Researcher: How does a nanobody grip a surface that mixes greasy side chains with acidic ones, when burying the former pays but stripping water from the latter costs? Our target is a winged helix-turn-helix domain-containing protein from Holdemanella.

Target sequence: MLKENIVDDSYLQFQDILLNKKEETLSCKNIKYQLSKYECSILSLLIRSELNTVPIWLVIEKVWQNMVDVDVKTVSLYISYVNRKLKALDSKAYIKFDEENIELCVNI

Starting nanobody: QVQLVESGGGVVQPGRSLRLSCAASGSISNIERMGWYRQAPGKQRELVASIYIKNGYTNYADSVKGRFTISRDNSKNTMYLQMNSLKPEDTAVYYCYARVLERRPDGSLIYRAYWGQGTQVTVSS

Modelled complex:
Amino acid sequence: MLKENIVDDSYLQFQDILLNKKEETLSCKNIKYQLSKYECSILSLLIRSELNTVPIWLVIEKVWQNMVDVDVKTVSLYISYVNRKLKALDSKAYIKFDEENIELCVNI
Amino acid sequence: QVQLVESGGGVVQPGRSLRLSCAASGSISNIERMGWYRQAPGKQRELVASIYIKNGYTNYADSVKGRFTISRDNSKNTMYLQMNSLKPEDTAVYYCYARVLERRPDGSLIYRAYWGQGTQVTVSS
């Protein structure tokens, strides 16, 4: 459907999932879920990042954009929301979280 | 628990340079990022430049790329913003900030933001 060389980068693809940044939707196998703004931002950042890996401080800076204190538990909560939607889509993709990084991974 | 003190602001003519400094003190060992934001009258505060402490990666707003340089002196816990080719649009209060990873007593982690008091930069003929 969408080529990576299209000037409008509203769509991002990783493995079996398609992220629509404009509509904030995540789809796999003709099933579609609405994402929250934060969920969409986290996935967008992961898909575009080298090795699909992002340090936690960068997630906070890009997604929360700012100036306020951010509990790491809040980051992990949004990761769990995305993972629940990925599981519900029966996707191979999942996000791995540790104290330092998040990584968009594939189950074999 | 981190104190940030800015200096180096002032009034200059367009095309001139200024160098801002930000000295960090207190519990500085867990600083992850430092940087500069600015706020012009009637505008929202915007990122100018930042530097990641572990590897020195820098990030700049498009409006300042090629003109501003962020740097750090590890021995003095001081961060600098060299501002060259200043334009009237650069007029703002400039704030130093630090992002710190802290462990709370219950073991949970929080990324706290610390701010300096701000220093005025005015670019006017």

Modeller: Nothing here has been made or tested; structures and binding effects alike are predictions. Numbering runs sequentially along each chain, without an antibody scheme.

Researcher: Does Y to G at position 111, in CDR3, strengthen or weaken the complex?

Modeller: It is predicted to weaken it. The binder's Y111 rests against the target's I56, W57, I60 and V72, with a backbone hydrogen bond to V70. Glycine gives no reliable placement, probably because that hydrophobic patch loses its cover.

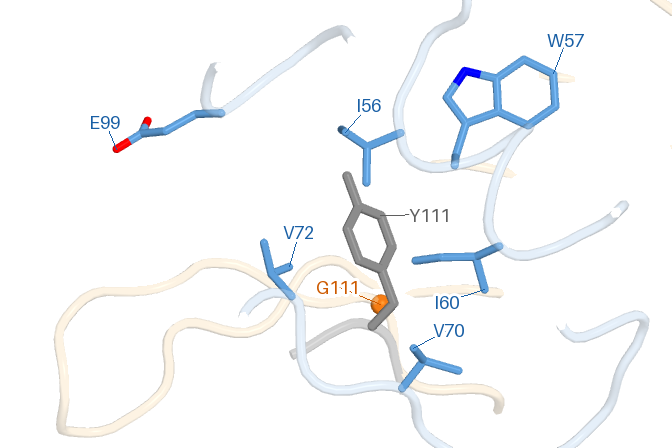
Y to G at position 111, overlaid on the earlier pose near target I56, W57, I60 and V72, with the old side chain gray, the new orange and target residues blue. Each close-up shows one of several predicted models, with close polar atoms joined by dashes; a bond that most other predictions lack is treated as absent in the text.

Researcher: In the model, does Y to R at position 52, in CDR2, tighten or loosen the complex?

Modeller: Neither; modelled binding is about the same. Tyrosine leans on target W57, which arginine only grazes. The binder's K54 loses its salt bridge to target E100, but new contacts with target E61 and V68 may compensate. The starting sequence remains the working design.

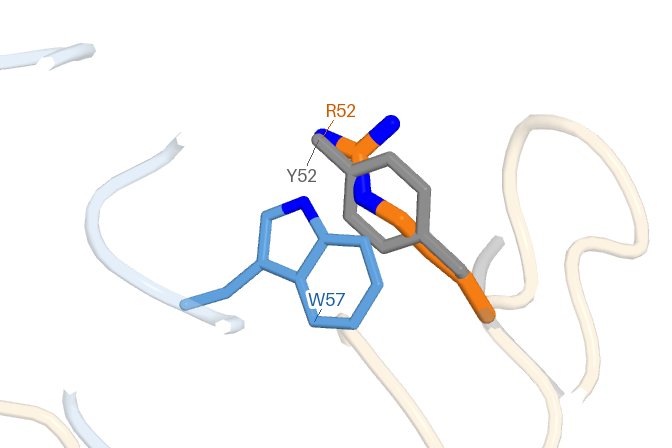
Y to R at position 52, beside target W57.

Researcher: Is Y to F at position 111 a downgrade?

Modeller: Yes, a predicted downgrade, with no dependable pose. Phenylalanine keeps the ring that meets the target's hydrophobic patch, so the hydroxyl seems to matter, though the starting contacts don't show why.

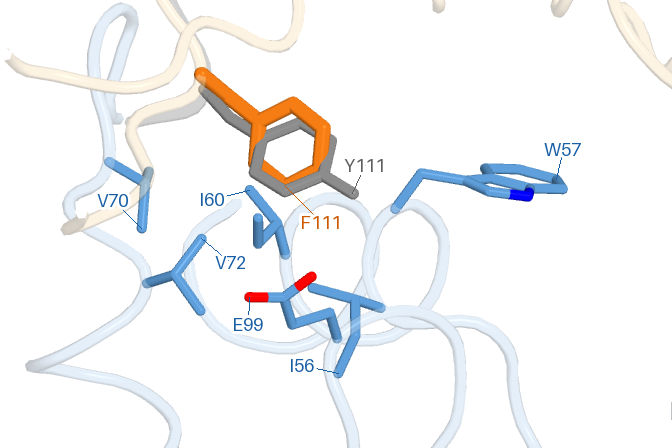
Y to F at position 111, near target I56, W57, I60 and V72.

Researcher: Should R to W at position 104, in CDR3, count as a gain of binding?

Modeller: No, it is expected to lose binding. Arginine forms a salt bridge with target D71, which neutral tryptophan cannot replace. That may be why the variant's placement is uncertain.

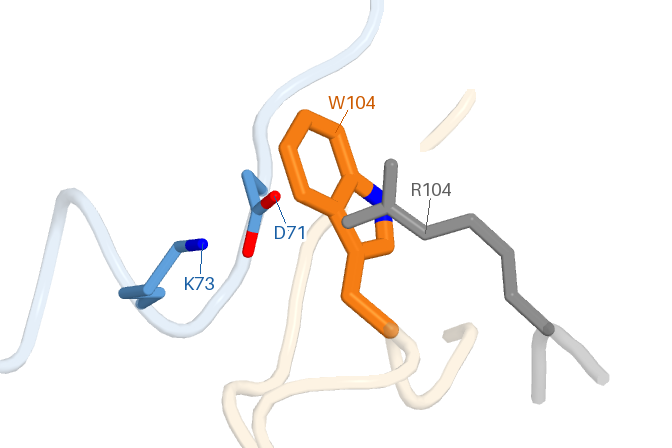
R to W at position 104, overlaid on the earlier pose near target D71 and K73.

Researcher: Does L to Y at position 109, in CDR3, make the complex stronger or weaker?

Modeller: Weaker, by prediction. Leucine touches target V72 and E99 and pairs its backbone with V72. Tyrosine yields no trustworthy pose, perhaps because a large, flat ring fits poorly there.

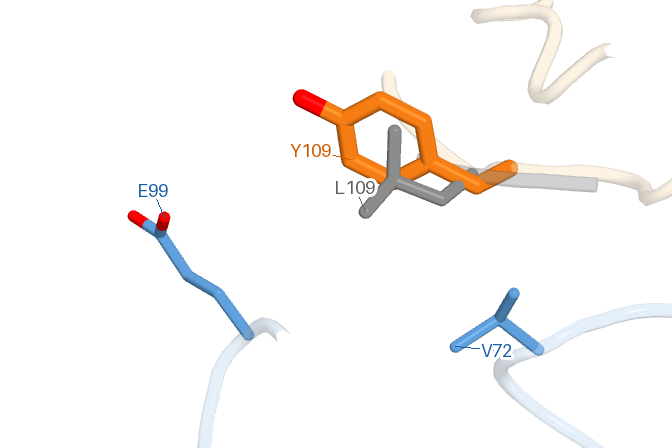
L to Y at position 109, near target V72 and E99.

Researcher: Does R to E at position 99, in CDR3, tighten or loosen it?

Modeller: It loosens the modelled complex, leaving the pose in doubt. Arginine donates a hydrogen bond to the backbone of target V68. Glutamate cannot, and its negative charge is probably unwelcome near target E61 and D69.

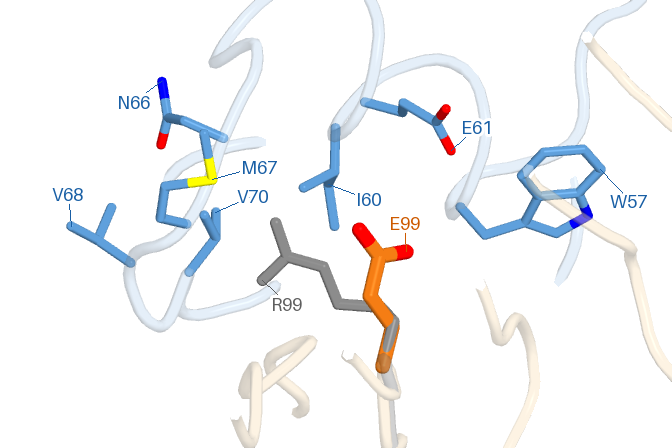
R to E at position 99, overlaid on the earlier pose near target E61, M67 and V68.

Researcher: Is R to V at position 33, in CDR1, a step down?

Modeller: No, a predicted upgrade, and it becomes the working design. Arginine contacts target W57 and forms a salt bridge with E61; valine keeps only the W57 contact. The binder's Y97 now hydrogen-bonds to target E61 and its N59 to target K62, while its K54 loses the bridge to target E100. A compact hydrophobic group may suit the tryptophan while leaving the glutamate to other partners.

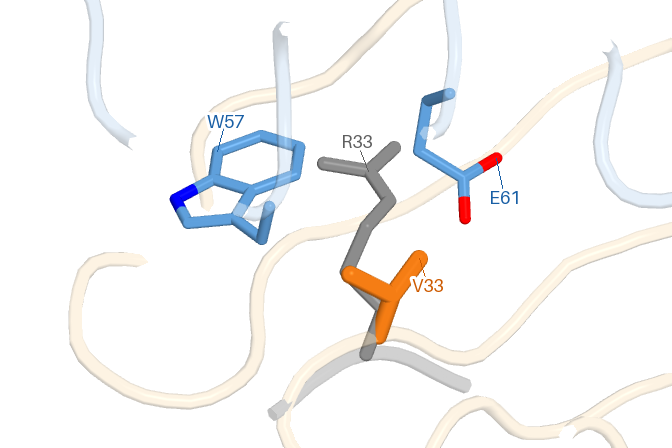
R to V at position 33, near target W57 and E61.

Researcher: Does I to P at position 110, in CDR3, gain binding?

Modeller: No, the predicted loss is large, and no convincing pose emerges. Isoleucine lies against target D69 and D71, between binder residues that make backbone hydrogen bonds to the target. Proline's constrained backbone probably distorts that stretch.

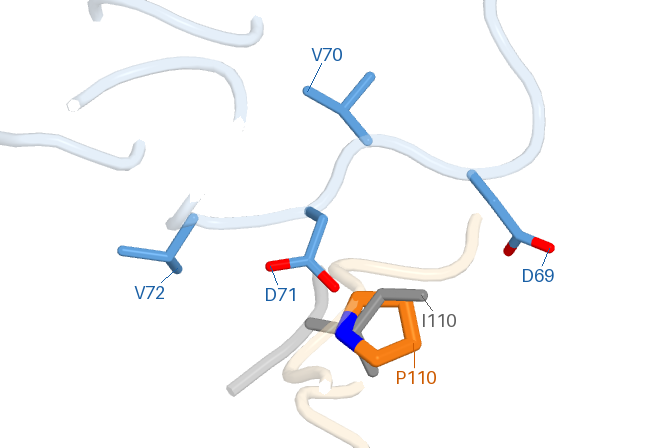
I to P at position 110, beside target D69 through V72.

Researcher: Does R to G at position 99 strengthen or weaken the complex?

Modeller: It strengthens it in the prediction and joins the working design. By now the arginine touches target I60, bridges to E61 and hydrogen-bonds to V68, whereas glycine just brushes W57. The binder shifts, bringing its E32 against target W57, though close to the like-charged E100, and its L47 against target E61. Removing bulk may allow a better overall fit, which would mean glutamate's problem was more than a lost hydrogen bond.

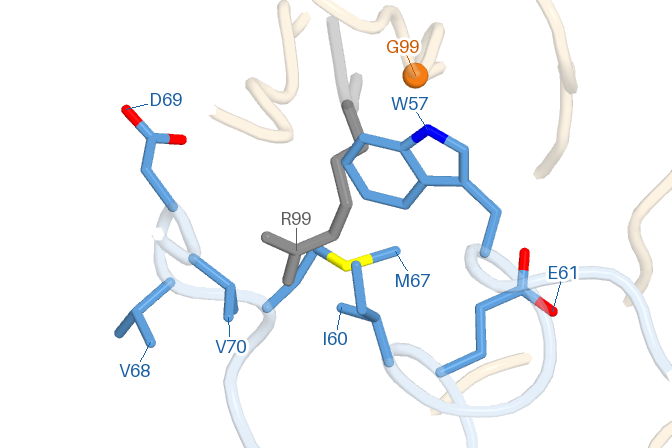
R to G at position 99, near target W57, I60, E61 and V68.

Researcher: Is the complex tighter or looser with E to V at position 32, in CDR1?

Modeller: Looser, in the model, so glutamate stays. Valine keeps the contact with target W57 and removes the like-charge pairing with E100, but the binder's Y111 loses touch with target E99. The local contacts don't explain the decline.

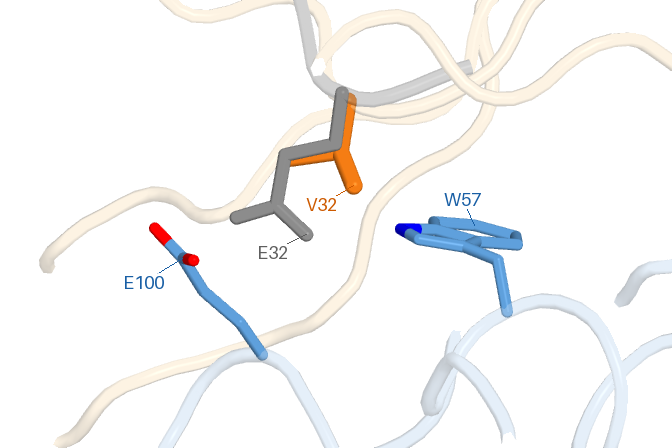
E to V at position 32, near target W57 and E100.

Researcher: Would Y to F at position 57, in CDR2, be a downgrade?

Modeller: No, essentially a lateral move in predicted binding. Either ring sits against target L58, so this hydroxyl appears dispensable. The working design keeps tyrosine.

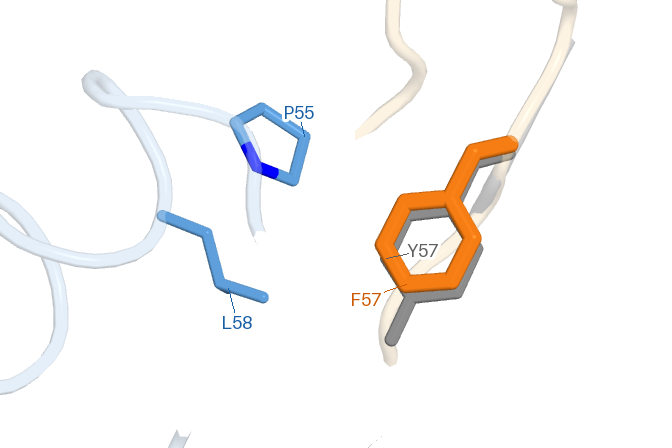
Y to F at position 57, near target P55 and L58.

Researcher: Is V to T at position 100, in CDR3, a gain-of-binding mutation?

Modeller: Yes, it is predicted to gain binding and is carried forward. Valine hardly reaches target W57, while the similarly sized but polar threonine makes a backbone hydrogen bond to it. Target E61 trades hydrogen bonds from the binder's S50 and Y52 for one from its Y37. The binder's A113 settles against target M67 and V68, and its E32 leaves target W57. The benefit may come from this wider adjustment.

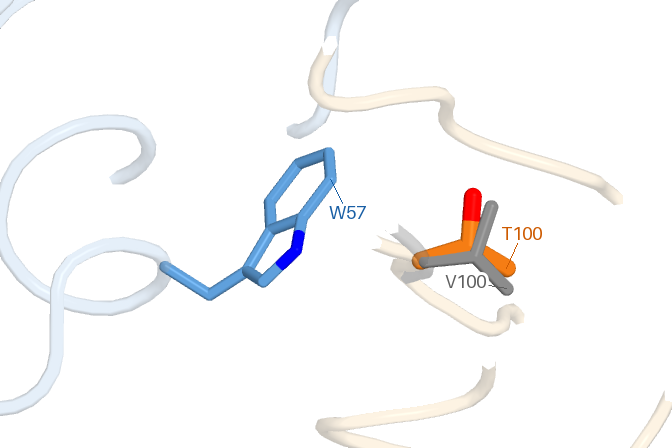
V to T at position 100, beside target W57.

Researcher: Does E to K at position 32 strengthen or weaken things?

Modeller: It does neither, according to the prediction, and is not kept. Lysine touches target W57 and replaces the repulsion from target E100 with a salt bridge. However, the binder's K54 loses its own bridge to that glutamate, so one lysine apparently just displaces another.

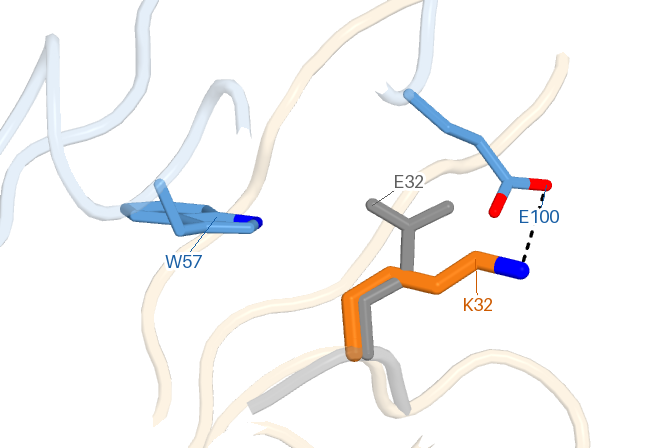
E to K at position 32, near target W57 and E100.

Researcher: Does Y to P at position 111 tighten or loosen the complex?

Modeller: It greatly loosens the modelled complex. Tyrosine now contacts target I56, W57, I60, V70, V72, V75 and E99, and hydrogen-bonds to the backbones of V70 and E99. Proline, with neither an aromatic ring nor a backbone NH, keeps only contacts with W57 and V72. The pose moves, and the binder's R104 parts from target D71.

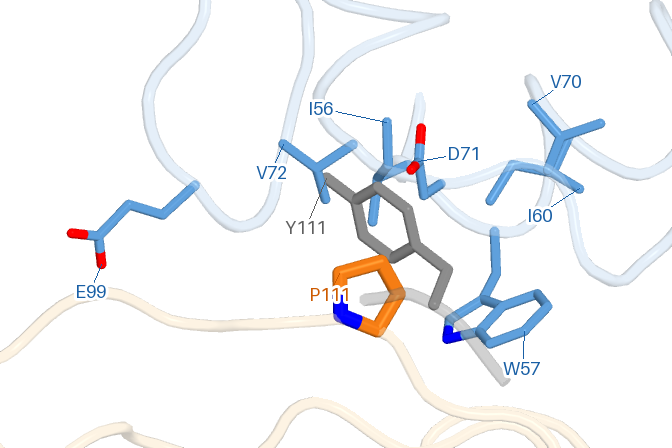
Y to P at position 111, near target W57, V70, V72 and E99.

Researcher: Should we consider L to F at position 109 a downgrade?

Modeller: Yes, a computed downgrade. Phenylalanine retains leucine's contacts with target V72 and E99, including the backbone pairing. Farther away, the binder's A113 leaves target M67 and V68, and target E61 changes hydrogen-bond partners. As with tyrosine, a ring here may disturb how the loop sits.

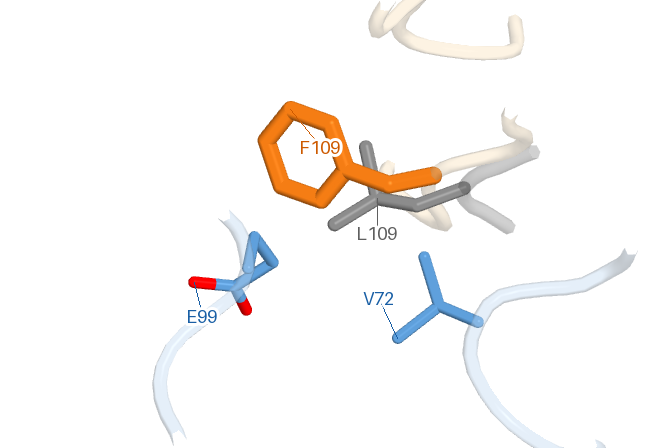
L to F at position 109, near target V72 and E99.

Researcher: On the current working design, does Y to F at position 111 gain binding?

Modeller: No, it is predicted to lose a great deal. Phenylalanine keeps the backbone bond to target V70 and touches W57 and I60, but no longer rests on I56, V72 or V75. The hydrogen bond to target E99's backbone also goes, suggesting that the hydroxyl holds the ring in place.

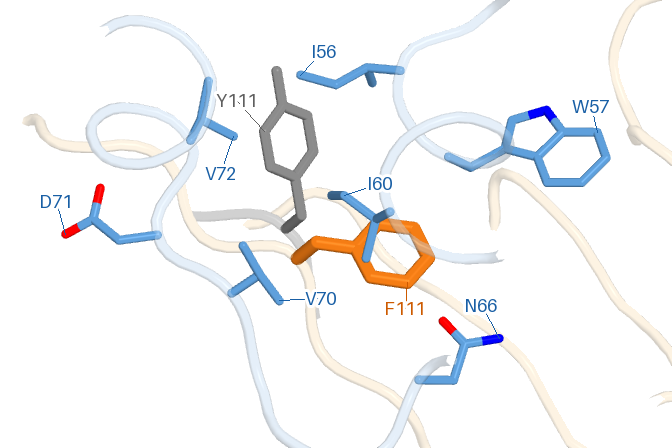
Y to F at position 111, near target I56, W57, I60 and V70.

Researcher: Does Y to K at position 52 strengthen or weaken the complex?

Modeller: It weakens the predicted complex sharply. Tyrosine now covers target P55, W57 and L58 and hydrogen-bonds to L58's backbone. Lysine keeps only W57, and the binder shifts. Arginine was probably tolerated earlier because the tyrosine then had less to lose.

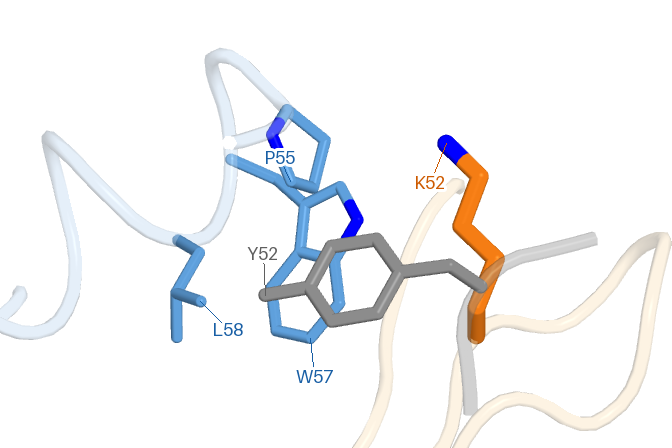
Y to K at position 52, near target P55, W57 and L58.

Researcher: Does Y to R at position 111 tighten or loosen it?

Modeller: The modelled complex is much looser. Arginine still reaches target I56, W57 and I60 and keeps the V70 backbone bond, but loses V72, V75 and E99. A flexible, charged chain seems a poor substitute for a ring on this hydrophobic surface.

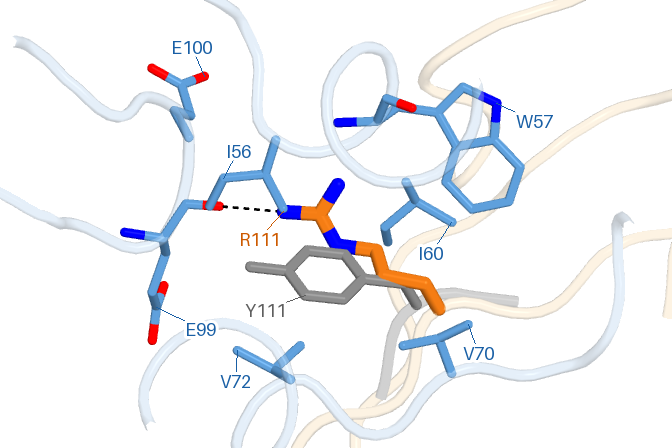
Y to R at position 111, near target I56, W57, I60 and V72.

Researcher: Is N to I at position 59, in CDR2, a downgrade?

Modeller: No, predicted binding is about level, so asparagine stays. It only skims target L58, whereas isoleucine rests against it, but that extra hydrophobic contact apparently adds little.

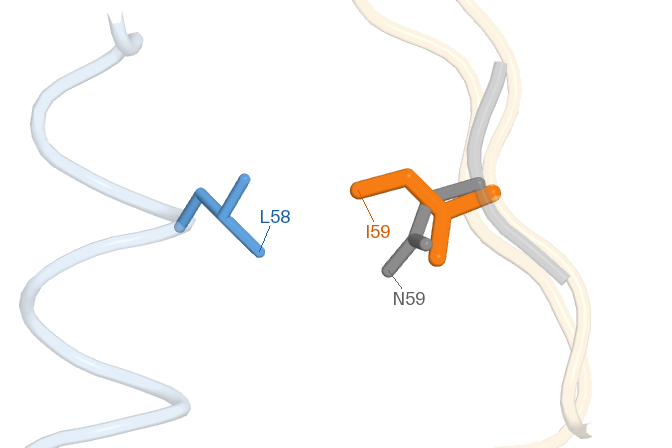
N to I at position 59, beside target L58.

Researcher: Which design comes out best overall?

Modeller: The one combining R to V at position 33, R to G at position 99 and V to T at position 100. Its predicted binding is far better than the start's, with a confidently modelled interface.

Final sequence: QVQLVESGGGVVQPGRSLRLSCAASGSISNIEVMGWYRQAPGKQRELVASIYIKNGYTNYADSVKGRFTISRDNSKNTMYLQMNSLKPEDTAVYYCYAGTLERRPDGSLIYRAYWGQGTQVTVSS

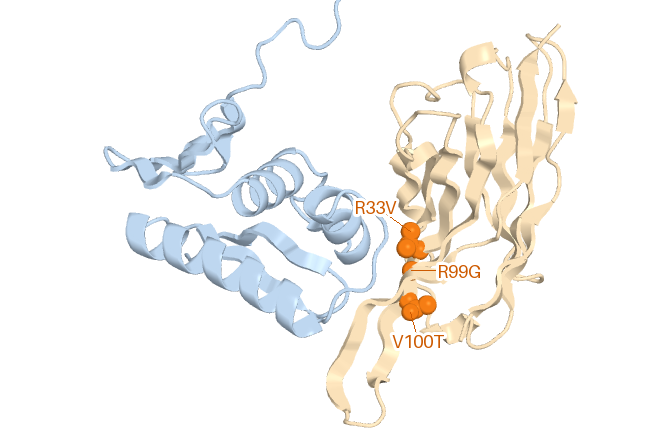
The final complex, with the target pale blue, the binder pale orange and side chains that differ from the start as orange spheres.

Researcher: What does this target want from a binder?

Modeller: The predictions favor tyrosine at binder position 111 above all, its ring on the hydrophobic patch around target W57 and its hydroxyl available for bonding. They favor leucine at 109 and isoleucine at 110, in a stretch that pairs with the target's backbone. Elsewhere on the binder, they favor arginine at 104 for target D71, tyrosine at 52 over target P55, W57 and L58, and compact residues near that tryptophan: valine at 33, glycine at 99 and threonine at 100.

They disfavor proline at binder positions 110 and 111, aromatic rings at 109, glutamate at 99 and valine at 32. Although the site is acidic, the modelled complex improves when the arginines at 33 and 99 go, so a salt bridge appears worth keeping only where its side chain also fits.